# Sequence changes in a nanobody against a bacterial RelE/ParE-family toxin

The target is a type II toxin-antitoxin system toxin of the RelE/ParE family, from Actinomycetes.

Target sequence: MSDQSYRIEVSGSAMRALSRLPEKMADAVLRFLDGPLTENPMRVTKPLGAELDSMRSGYVGIAYRVLVRIDEDKRVVQVMRIAHRADAYRPF

Starting nanobody, with both chains numbered sequentially as shown: QVKLQESGGGLVQPGGSLRLSCASSVPIIPYNFMGWYRQAPGKQRELVAGIFSRGNTFYADSVKGRFTISRDDAKNTVFLQMNSLTTEDTAVYYCNARVYRNGQSNAYWGQGTQVTVSS

Predicted starting complex, target first:
Amino acid sequence: MSDQSYRIEVSGSAMRALSRLPEKMADAVLRFLDGPLTENPMRVTKPLGAELDSMRSGYVGIAYRVLVRIDEDKRVVQVMRIAHRADAYRPF
Amino acid sequence: QVKLQESGGGLVQPGGSLRLSCASSVPIIPYNFMGWYRQAPGKQRELVAGIFSRGNTFYADSVKGRFTISRDDAKNTVFLQMNSLTTEDTAVYYCNARVYRNGQSNAYWGQGTQVTVSS
């Protein structure tokens, strides 16, 4: 129980981003998802405010953001958006 | 040199099933990620299923509940079980593997296997 990582769910928009990212960025995002994010999502993400206040942001390198919603009861991390920082925080 | 070879594609009626295999020429345990992508004519390649080294899996919404990705480390093979197929699933399916080591990322791709869903 205590050593189980979170399960991950990937939204349609995040799946499309994974399909289209340059290979190096796709690799970096996938490594973030499988490691830090599923091991301790609260530690590696920062809360967001305003229209995004139900969500948290993880950083992949300087330029990319992974927006997530965390269900701590079900131990699920929903990956809602993967985008360049210039576009990542737009309302849904 | 790493080679990935897909098999199991073919022609199937709507509602049918197929099981794709992706055999790796080297052990798959070191791979951080393996996935299945597909590309239909005139469309961009899309990721439909992924499996991480630690066992987490995820799926595109369009295939969730119908497709299952799995791996067999002893056989160095990743599978995609495809059930309840529709014409929208017609595409070339590509196996992908990714590894990070020594500060470098490498991605390997198979040549693809055609899946055609037609009555």

Nothing here was tested at the bench; the structures and every effect on binding are computer predictions.

## 1. S105L

The first round changed one CDR3 residue, S105L. In the starting design, the small polar S105 sat against D27, an acidic residue on a target helix.

The variant was far inferior to the starting design by the score, so S105 stayed. L105 still touched target D27, but three contacts elsewhere were lost: the hydrogen bond from binder Q44 to target R20, the one from binder W109 to target E23, and the salt bridge from binder R98 to target D27. A likely reason is that a greasy leucine gains little beside a charged aspartate.

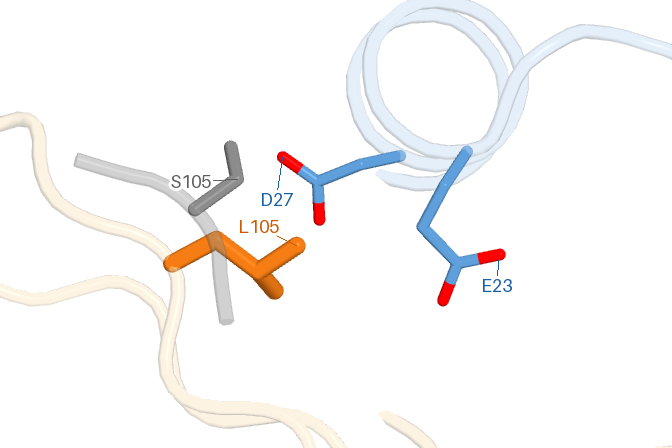
S105L in close-up with target residues E23 and D27; the old side chain is gray, the new one orange and the target blue. Here and below, any dashes link polar atoms that lie close in one sampled model; a bond that most other predictions lack is treated as absent in the text.

## 2. S53A, R54I and Y100F

This round made two changes in CDR2, S53A and R54I, and one in CDR3, Y100F. S53 hydrogen-bonded to target D34, R54 formed a salt bridge with target E39, and Y100 lay against target R31.

Predicted affinity decreased, and none of the three was kept. A53 and I54 were left with only slight contacts around target D34, while F100 still covered R31 and also reached L30. The loss probably reflects the missing polar and charged partners for D34 and E39, though the round cannot divide the blame.

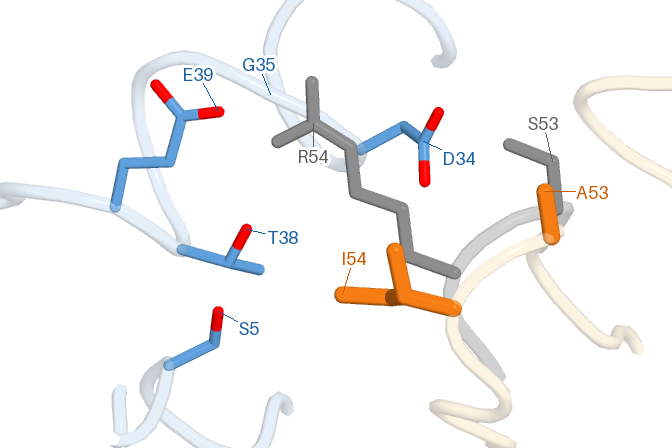
S53A and R54I in close-up with target residues S5, D34, G35, T38 and E39.

## 3. F33W, R54N and Y59N

Here a CDR1 change, F33W, was combined with two in CDR2, R54N and Y59N. F33 rested on target L30, R54 held its salt bridge with target E39, and Y59 made only slight contact with target V10 and M15.

By the score, the combination was far inferior to the running best, which remained the starting design. W33 kept its place on L30, but N54 no longer reached E39, and binder N56 lost a hydrogen bond to the backbone of target I8. Asparagine has no charge with which to replace the salt bridge, a plausible part of the loss.

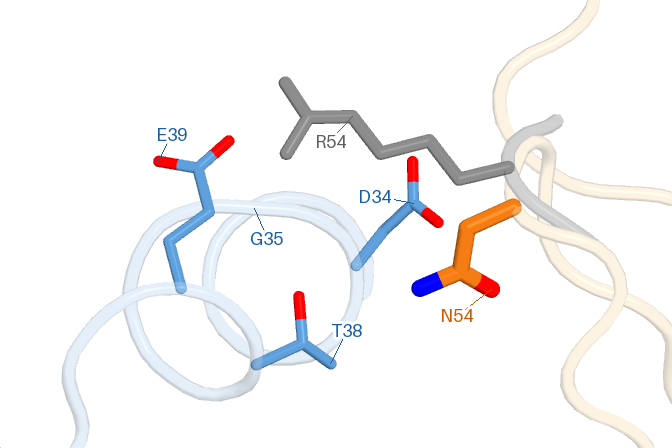
R54N in close-up with target residues D34, G35, T38 and E39.

## 4. N56Y

A single CDR2 change followed, N56Y. The N56 side chain hydrogen-bonded to the backbone of target Y6 and I8 and lay against I8.

Predicted affinity decreased, so N56 was retained. Y56 turned to other partners, hydrogen-bonding to target S5 and resting on T38. Binder R54 and S105 also gained hydrogen bonds, to T38 and D27, yet these did not make up the deficit. The bulk of tyrosine may have cost the compact polar contact with the Y6–I8 strand edge.

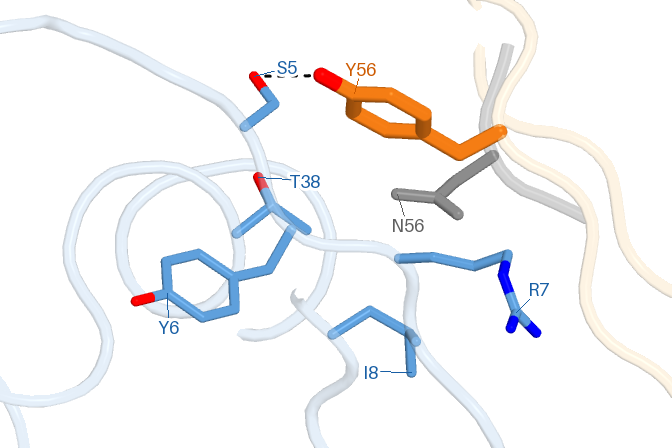
N56Y in close-up with target residues S5, Y6, R7, I8 and T38.

## 5. F52Y, Y100L and S105N

One CDR2 change, F52Y, was joined by two in CDR3, Y100L and S105N. F52 covered target L30, L33 and D34; Y100 lay on R31 and S105 on D27.

The result was far inferior by the score, and the running best did not change. The predicted complex was too uncertain for the new contacts to be read, so no cause can be assigned to any of the three.

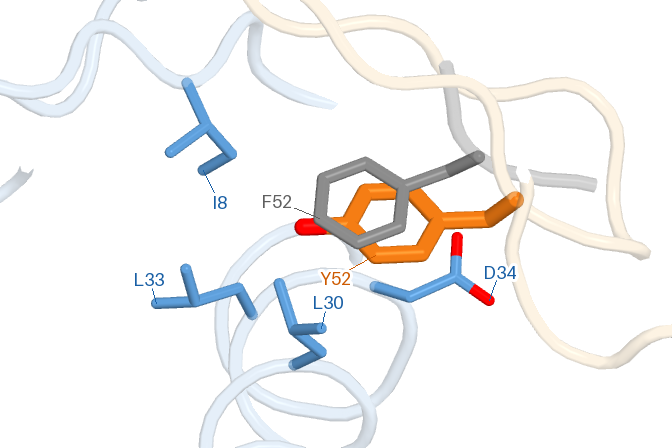
F52Y in close-up with target residues I8, L30, L33 and D34.

## 6. F52I, Y59L and S105T

The same CDR2 position changed again, as F52I, alongside Y59L in CDR2 and S105T in CDR3. F52 covered target L30, L33 and D34, Y59 touched V10 and M15 only slightly, and S105 sat on D27.

This trio was inferior to the running best by the score, and all three changes were dropped. I52 kept contact with D34 but not with the two leucines, while L59 and T105 behaved much like the residues they replaced. Binder S53 and R54 gained hydrogen bonds to D34, and W109 lost its bond to E23. Smaller isoleucine probably covered less of the greasy patch than phenylalanine.

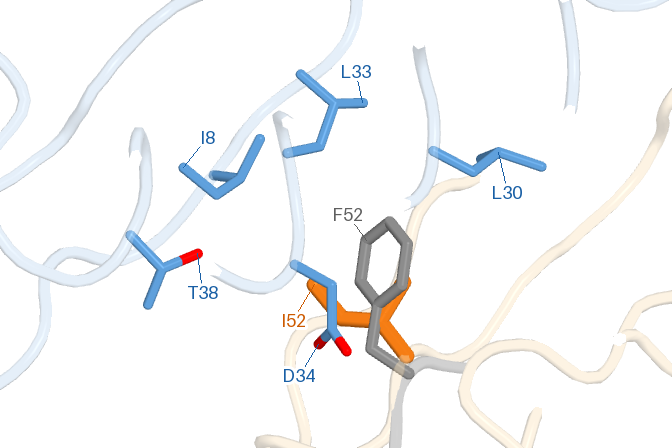
F52I in close-up with target residues I8, L30, L33, D34 and T38.

## 7. Y100N

This round tested Y100N alone in CDR3, where Y100 lay against target R31.

Predicted affinity was essentially unchanged, and Y100 stayed in the running best. N100 still rested on R31, and no other contact shifted. The aromatic ring therefore seems to add little here.

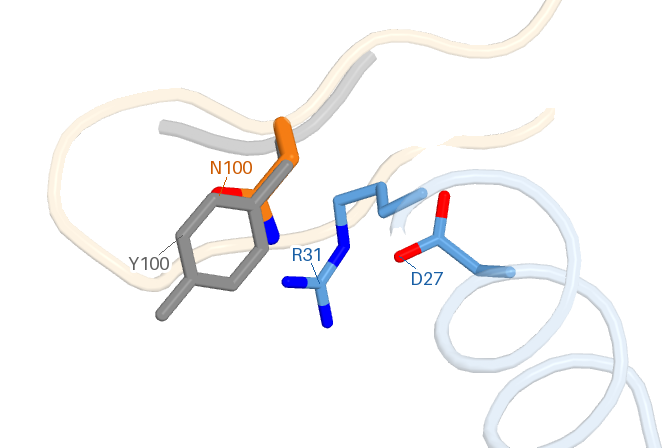
Y100N in close-up with target residues D27 and R31.

## 8. F33Y, N56E and R98W

Three loops changed together: F33Y in CDR1, N56E in CDR2 and R98W in CDR3. F33 rested on target L30, and N56 hydrogen-bonded to the backbone of Y6 and I8. R98 formed salt bridges with E23 and D27 and also lay on L30.

Predicted affinity decreased by a large margin, and the running best stood. The binder settled in a different pose, with Y33 on L30 and D34, E56 just reaching I8, and W98 on D27 and R31. Tryptophan cannot supply the positive charge that had paired with E23 and D27, which may have contributed, but the altered pose clouds any finer reading.

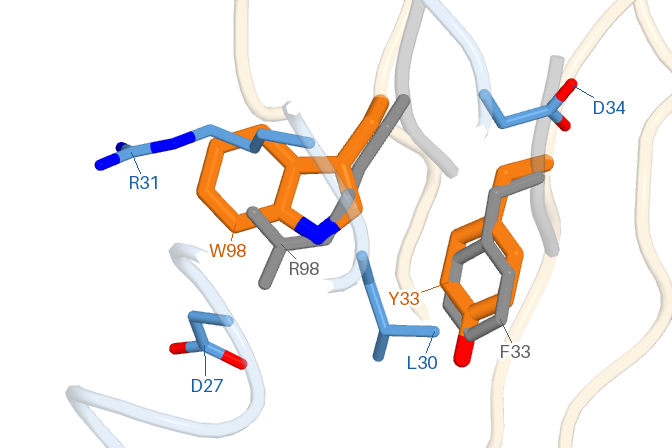
R98W and F33Y in close-up, the old binder laid onto the new pose, with target residues D27, L30, R31 and D34.

## 9. F33M, F58M and Y59R

F33M in CDR1 was paired with two CDR2 changes, F58M and Y59R. F33 lay on target L30; F58 filled a greasy area formed by I8, V10, M15 and L18; Y59 made slight contact with V10 and M15.

The variant was inferior by the score, leaving the running best as it was. M33 kept L30, M58 kept all its partners except I8, and R59 gained nothing new. The contacts changed too little to explain the drop or to single out one of the changes.

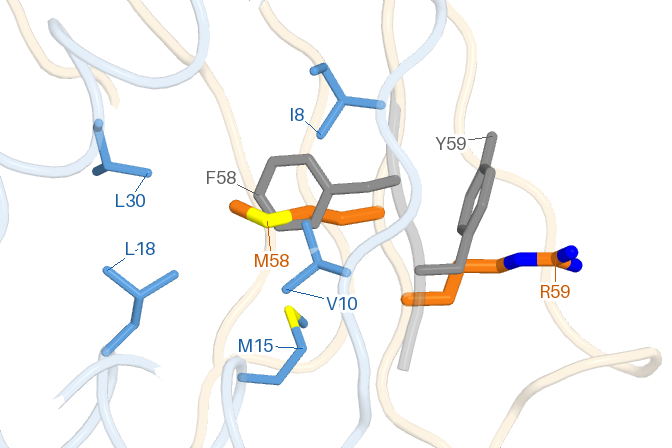
F58M and Y59R in close-up with target residues I8, V10, M15, L18 and L30.

## 10. N32F

A single CDR1 change came next, N32F. N32 made only slight contact with target D34.

Predicted affinity increased, and F32 was carried forward in a new running best. The new ring lay across target D27, L30 and R31. A larger, aromatic side chain probably buried helix surface that asparagine had left open, and since N32F was made alone, the gain belongs to it.

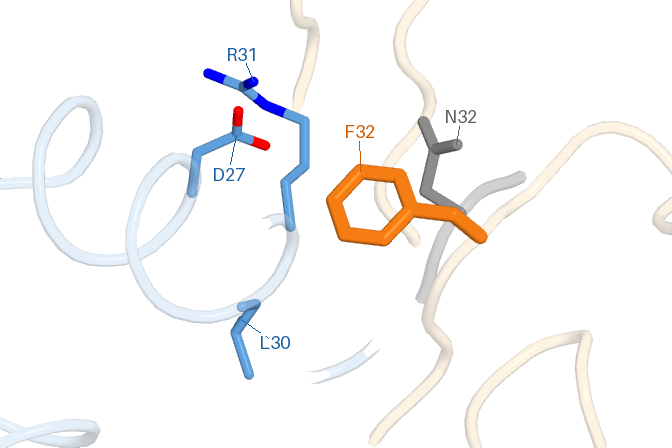
N32F in close-up with target residues D27, L30 and R31.

## 11. Y100H

On the F32 background, Y100H was made alone in CDR3. Y100 was again resting on target R31.

The score barely moved, so Y100 was kept for the time being. H100 stayed against R31 and added a hydrogen bond to it. As with asparagine earlier, this position appeared tolerant of different polar side chains.

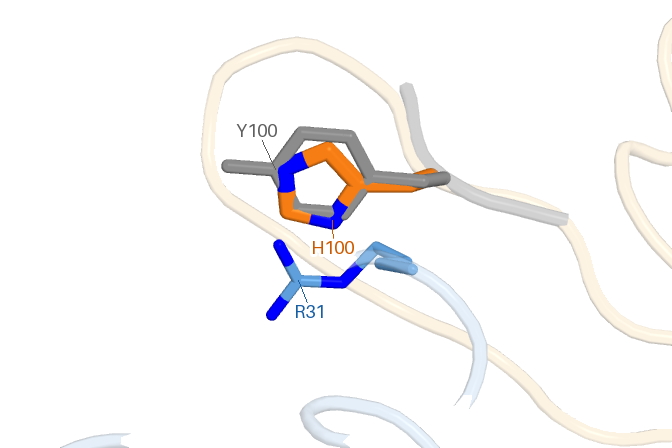
Y100H in close-up with target residue R31.

## 12. F52S, F58L and R98L

Two CDR2 changes, F52S and F58L, were combined with R98L in CDR3. F52 covered target I8, L30, L33 and D34, and F58 covered V10, M15 and L18. R98 held a salt bridge with E23 and lay on L30.

The combination was far inferior to the running best by the score, and nothing was kept. Its predicted complex was too unsettled to give reliable contacts. Serine offers little greasy surface and leucine no charge, either of which could have hurt, but the round cannot separate them.

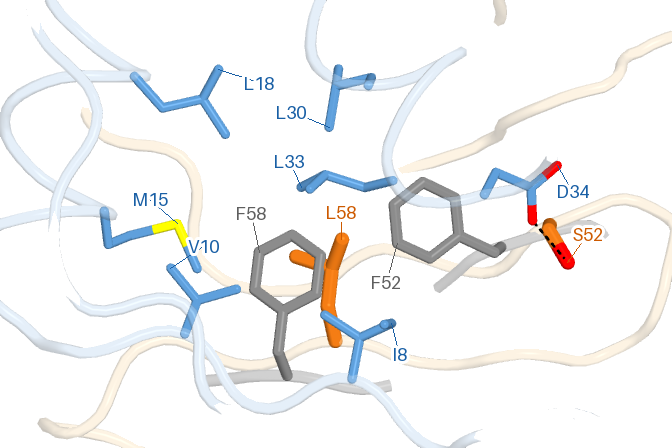
F58L and F52S in close-up with target residues I8, V10, M15, L18, L30, L33 and D34.

## 13. F58W

F58W was tested by itself in CDR2. F58 rested on target V10, M15 and L18.

Predicted affinity fell sharply, and F58 remained. W58 actually touched more of the target, adding I8, L30 and L33 and a hydrogen bond to the I8 backbone. Its neighbors paid for this: binder F52 lost L33, and N56 lost its contacts with Y6 and R7. The likely problem is size, with tryptophan crowding the side chains beside it.

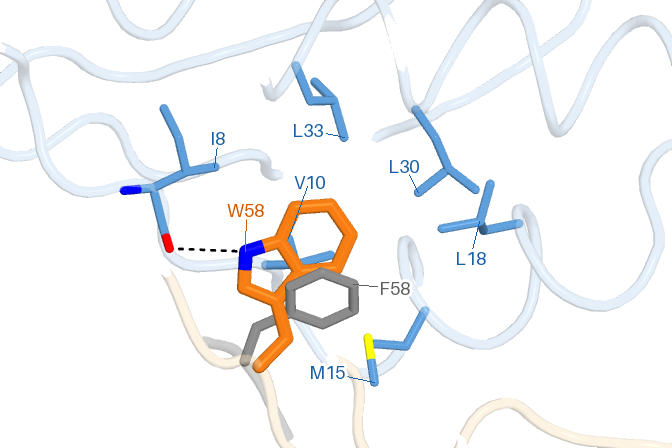
F58W in close-up with target residues I8, V10, M15, L18, L30 and L33.

## 14. Y31F, F52L and Y100H

This round joined Y31F in CDR1, F52L in CDR2 and Y100H in CDR3. Y31 had no steady contact with the target, F52 covered I8, L30, L33 and D34, and Y100 lay on R31.

By the score the trio was superior, and all three changes entered the running best. F31 still made no steady contact, L52 kept L33 and D34, and H100 kept R31. Binder S53 gained hydrogen bonds to D34 through both its backbone and its side chain. Y100H had been neutral alone, so the gain may rest on leucine's smaller greasy side chain at 52, but Y31F was never isolated.

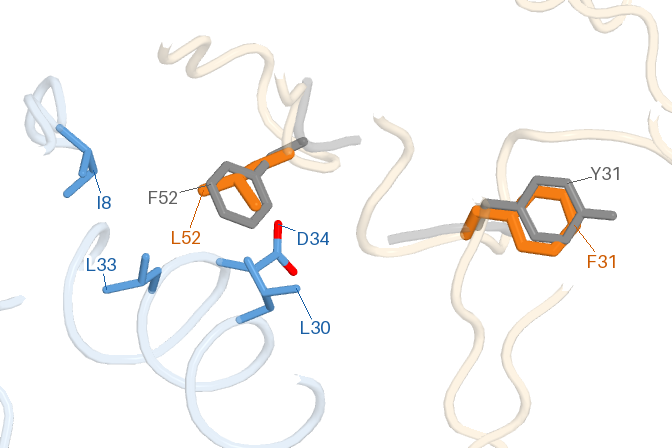
F52L and Y31F in close-up with target residues I8, L30, L33 and D34.

## 15. R98Y

R98Y was made alone in CDR3. R98 formed a salt bridge with target E23 and lay on L30.

Predicted affinity decreased, and R98 was retained. Y98 rested on A26, D27 and L30, and binder W109 regained a hydrogen bond to E23. Good contact did not compensate, probably because tyrosine lacks arginine's positive charge beside these acidic residues.

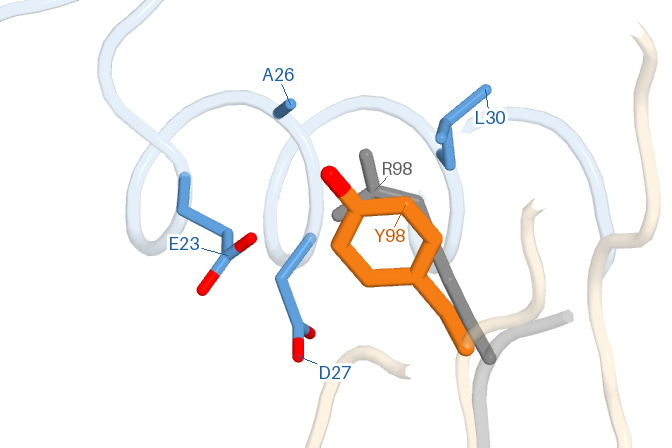
R98Y in close-up with target residues E23, A26, D27 and L30.

## 16. N56K, F58M and S105D

Two CDR2 changes, N56K and F58M, were made with S105D in CDR3. N56 hydrogen-bonded to the backbone of target Y6 and I8, F58 lay on V10 and M15, and S105 hydrogen-bonded to D27.

The variant proved superior by the score, and all three changes were carried forward. K56 formed a salt bridge with D3, hydrogen-bonded to S5 and the Y6 backbone, and still touched I8. M58 covered V10, M15 and L30. D105 was a mixed case, with a salt bridge to R31 but a like charge close to D27. Lysine's new pairing with D3 is a plausible source of the gain, though none of the three was tested alone.

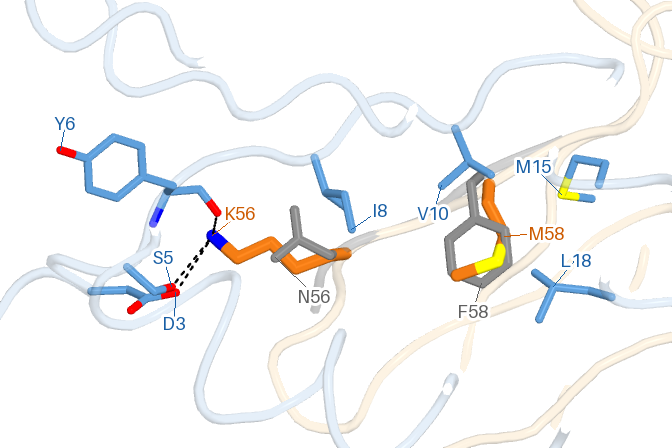
N56K and F58M in close-up with target residues D3, S5, Y6, I8, V10, M15 and L18.

## 17. K56Y, Y59E and R98N

K56Y and Y59E in CDR2 were combined with R98N in CDR3. K56 held the contacts with target D3, S5, Y6 and I8 just described, Y59 made slight contact with V10 and M15, and R98 formed salt bridges with E23 and D27.

The result was far inferior by the score, and the running best kept its residues. The pose shifted: Y56 moved onto I8, V10, L30, L33 and D34, while E59 and N98 had no steady contact. Two positive charges facing acidic target residues were gone, a probable factor in the loss.

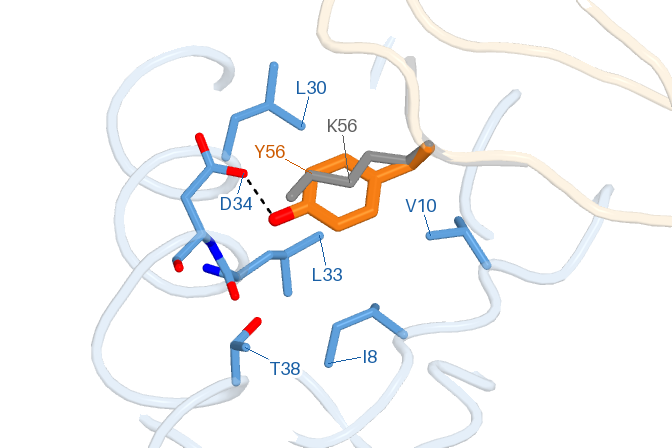
K56Y in close-up, the old binder laid onto the new pose, with target residues I8, V10, L30, L33, D34 and T38.

## 18. R98Q

R98Q was made alone. R98 bridged target E23 and D27 and lay on D27 and L30.

Predicted affinity dropped by a large margin, so R98 stayed. Q98 touched only D27, and binder K56 lost its salt bridge with D3. Glutamine is polar but uncharged, which suggests that charge, not polarity alone, matters here.

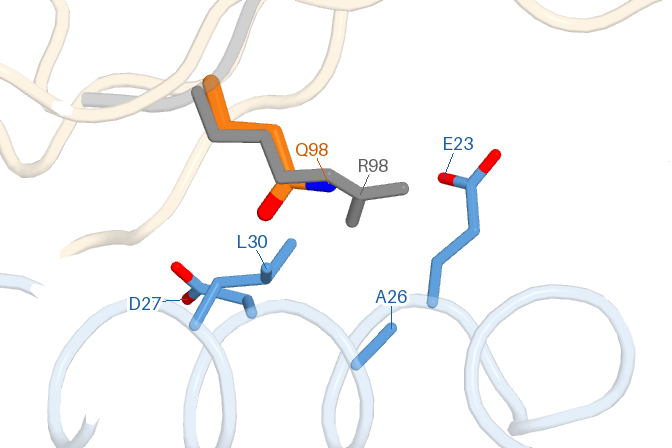
R98Q in close-up with target residues E23, A26, D27 and L30.

## 19. L52R, Y59F and D105F

L52R and Y59F in CDR2 were joined by D105F in CDR3. L52 lay on target L33 and D34, Y59 made slight contact with V10 and M15, and D105 bridged R31 close to D27.

This combination was far inferior by the score, and none of it was kept. The predicted complex was too uncertain to show what the new residues touched, so the loss cannot be assigned.

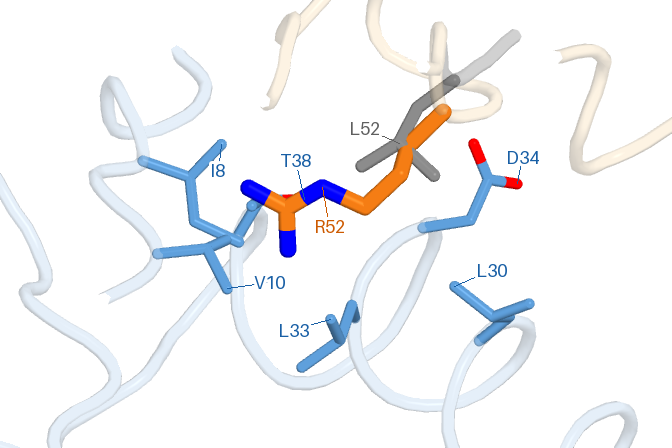
L52R in close-up, the variant laid onto the earlier design's pose, with target residues I8, V10, L30, L33, D34 and T38.

## The final design

The overall best was the design from round 16, carrying Y31F, N32F, F52L, N56K, F58M, Y100H and S105D. It was far superior to the starting nanobody by the score, and its interface was predicted with confidence.

Final nanobody: QVKLQESGGGLVQPGGSLRLSCASSVPIIPFFFMGWYRQAPGKQRELVAGILSRGKTMYADSVKGRFTISRDDAKNTVFLQMNSLTTEDTAVYYCNARVHRNGQDNAYWGQGTQVTVSS

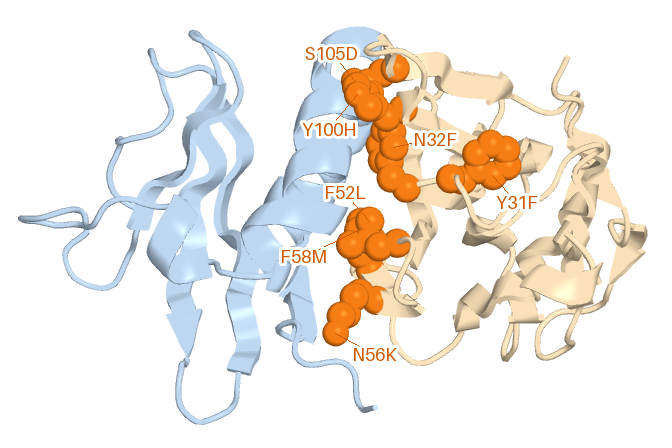
The whole final complex, with the target pale blue, the binder pale orange and the side chains that differ from the start shown as orange spheres.

## What this target wants from a binder

The predictions favor a binder that sets positive charge against the target's acidic residues and modest greasy side chains against its nonpolar surface.

Position 98 gave the clearest lesson. Arginine there faced E23 and D27; tyrosine and glutamine each lost when tested alone, and tryptophan, leucine and asparagine lost in combinations. Position 54 also appeared to want arginine, which paired with E39, although its replacements were tested only in groups. At 56, lysine was favored as part of a group, reaching D3, while tyrosine alone was inferior.

For greasy contact, phenylalanine at 32 was favored on its own, over D27, L30 and R31. Position 52 seemed to suit leucine against L33 and D34, and the groups with tyrosine, isoleucine, serine or arginine there all lost. Position 58 accepted phenylalanine or methionine over V10 and M15, but tryptophan was too costly. Phenylalanine at 33 stayed on L30 throughout, and its replacements were never tested alone.

Position 100 was forgiving: asparagine and histidine matched tyrosine beside R31. At 105, a small or acidic residue near D27 and R31 looks safer than a large greasy one. Leucine there failed alone, while aspartate's benefit remains tied to its partners. Position 59 made little contact, and no group that changed it improved the prediction.

The predictions therefore advise against removing the arginine at 98, crowding position 58, or placing greasy bulk at 105.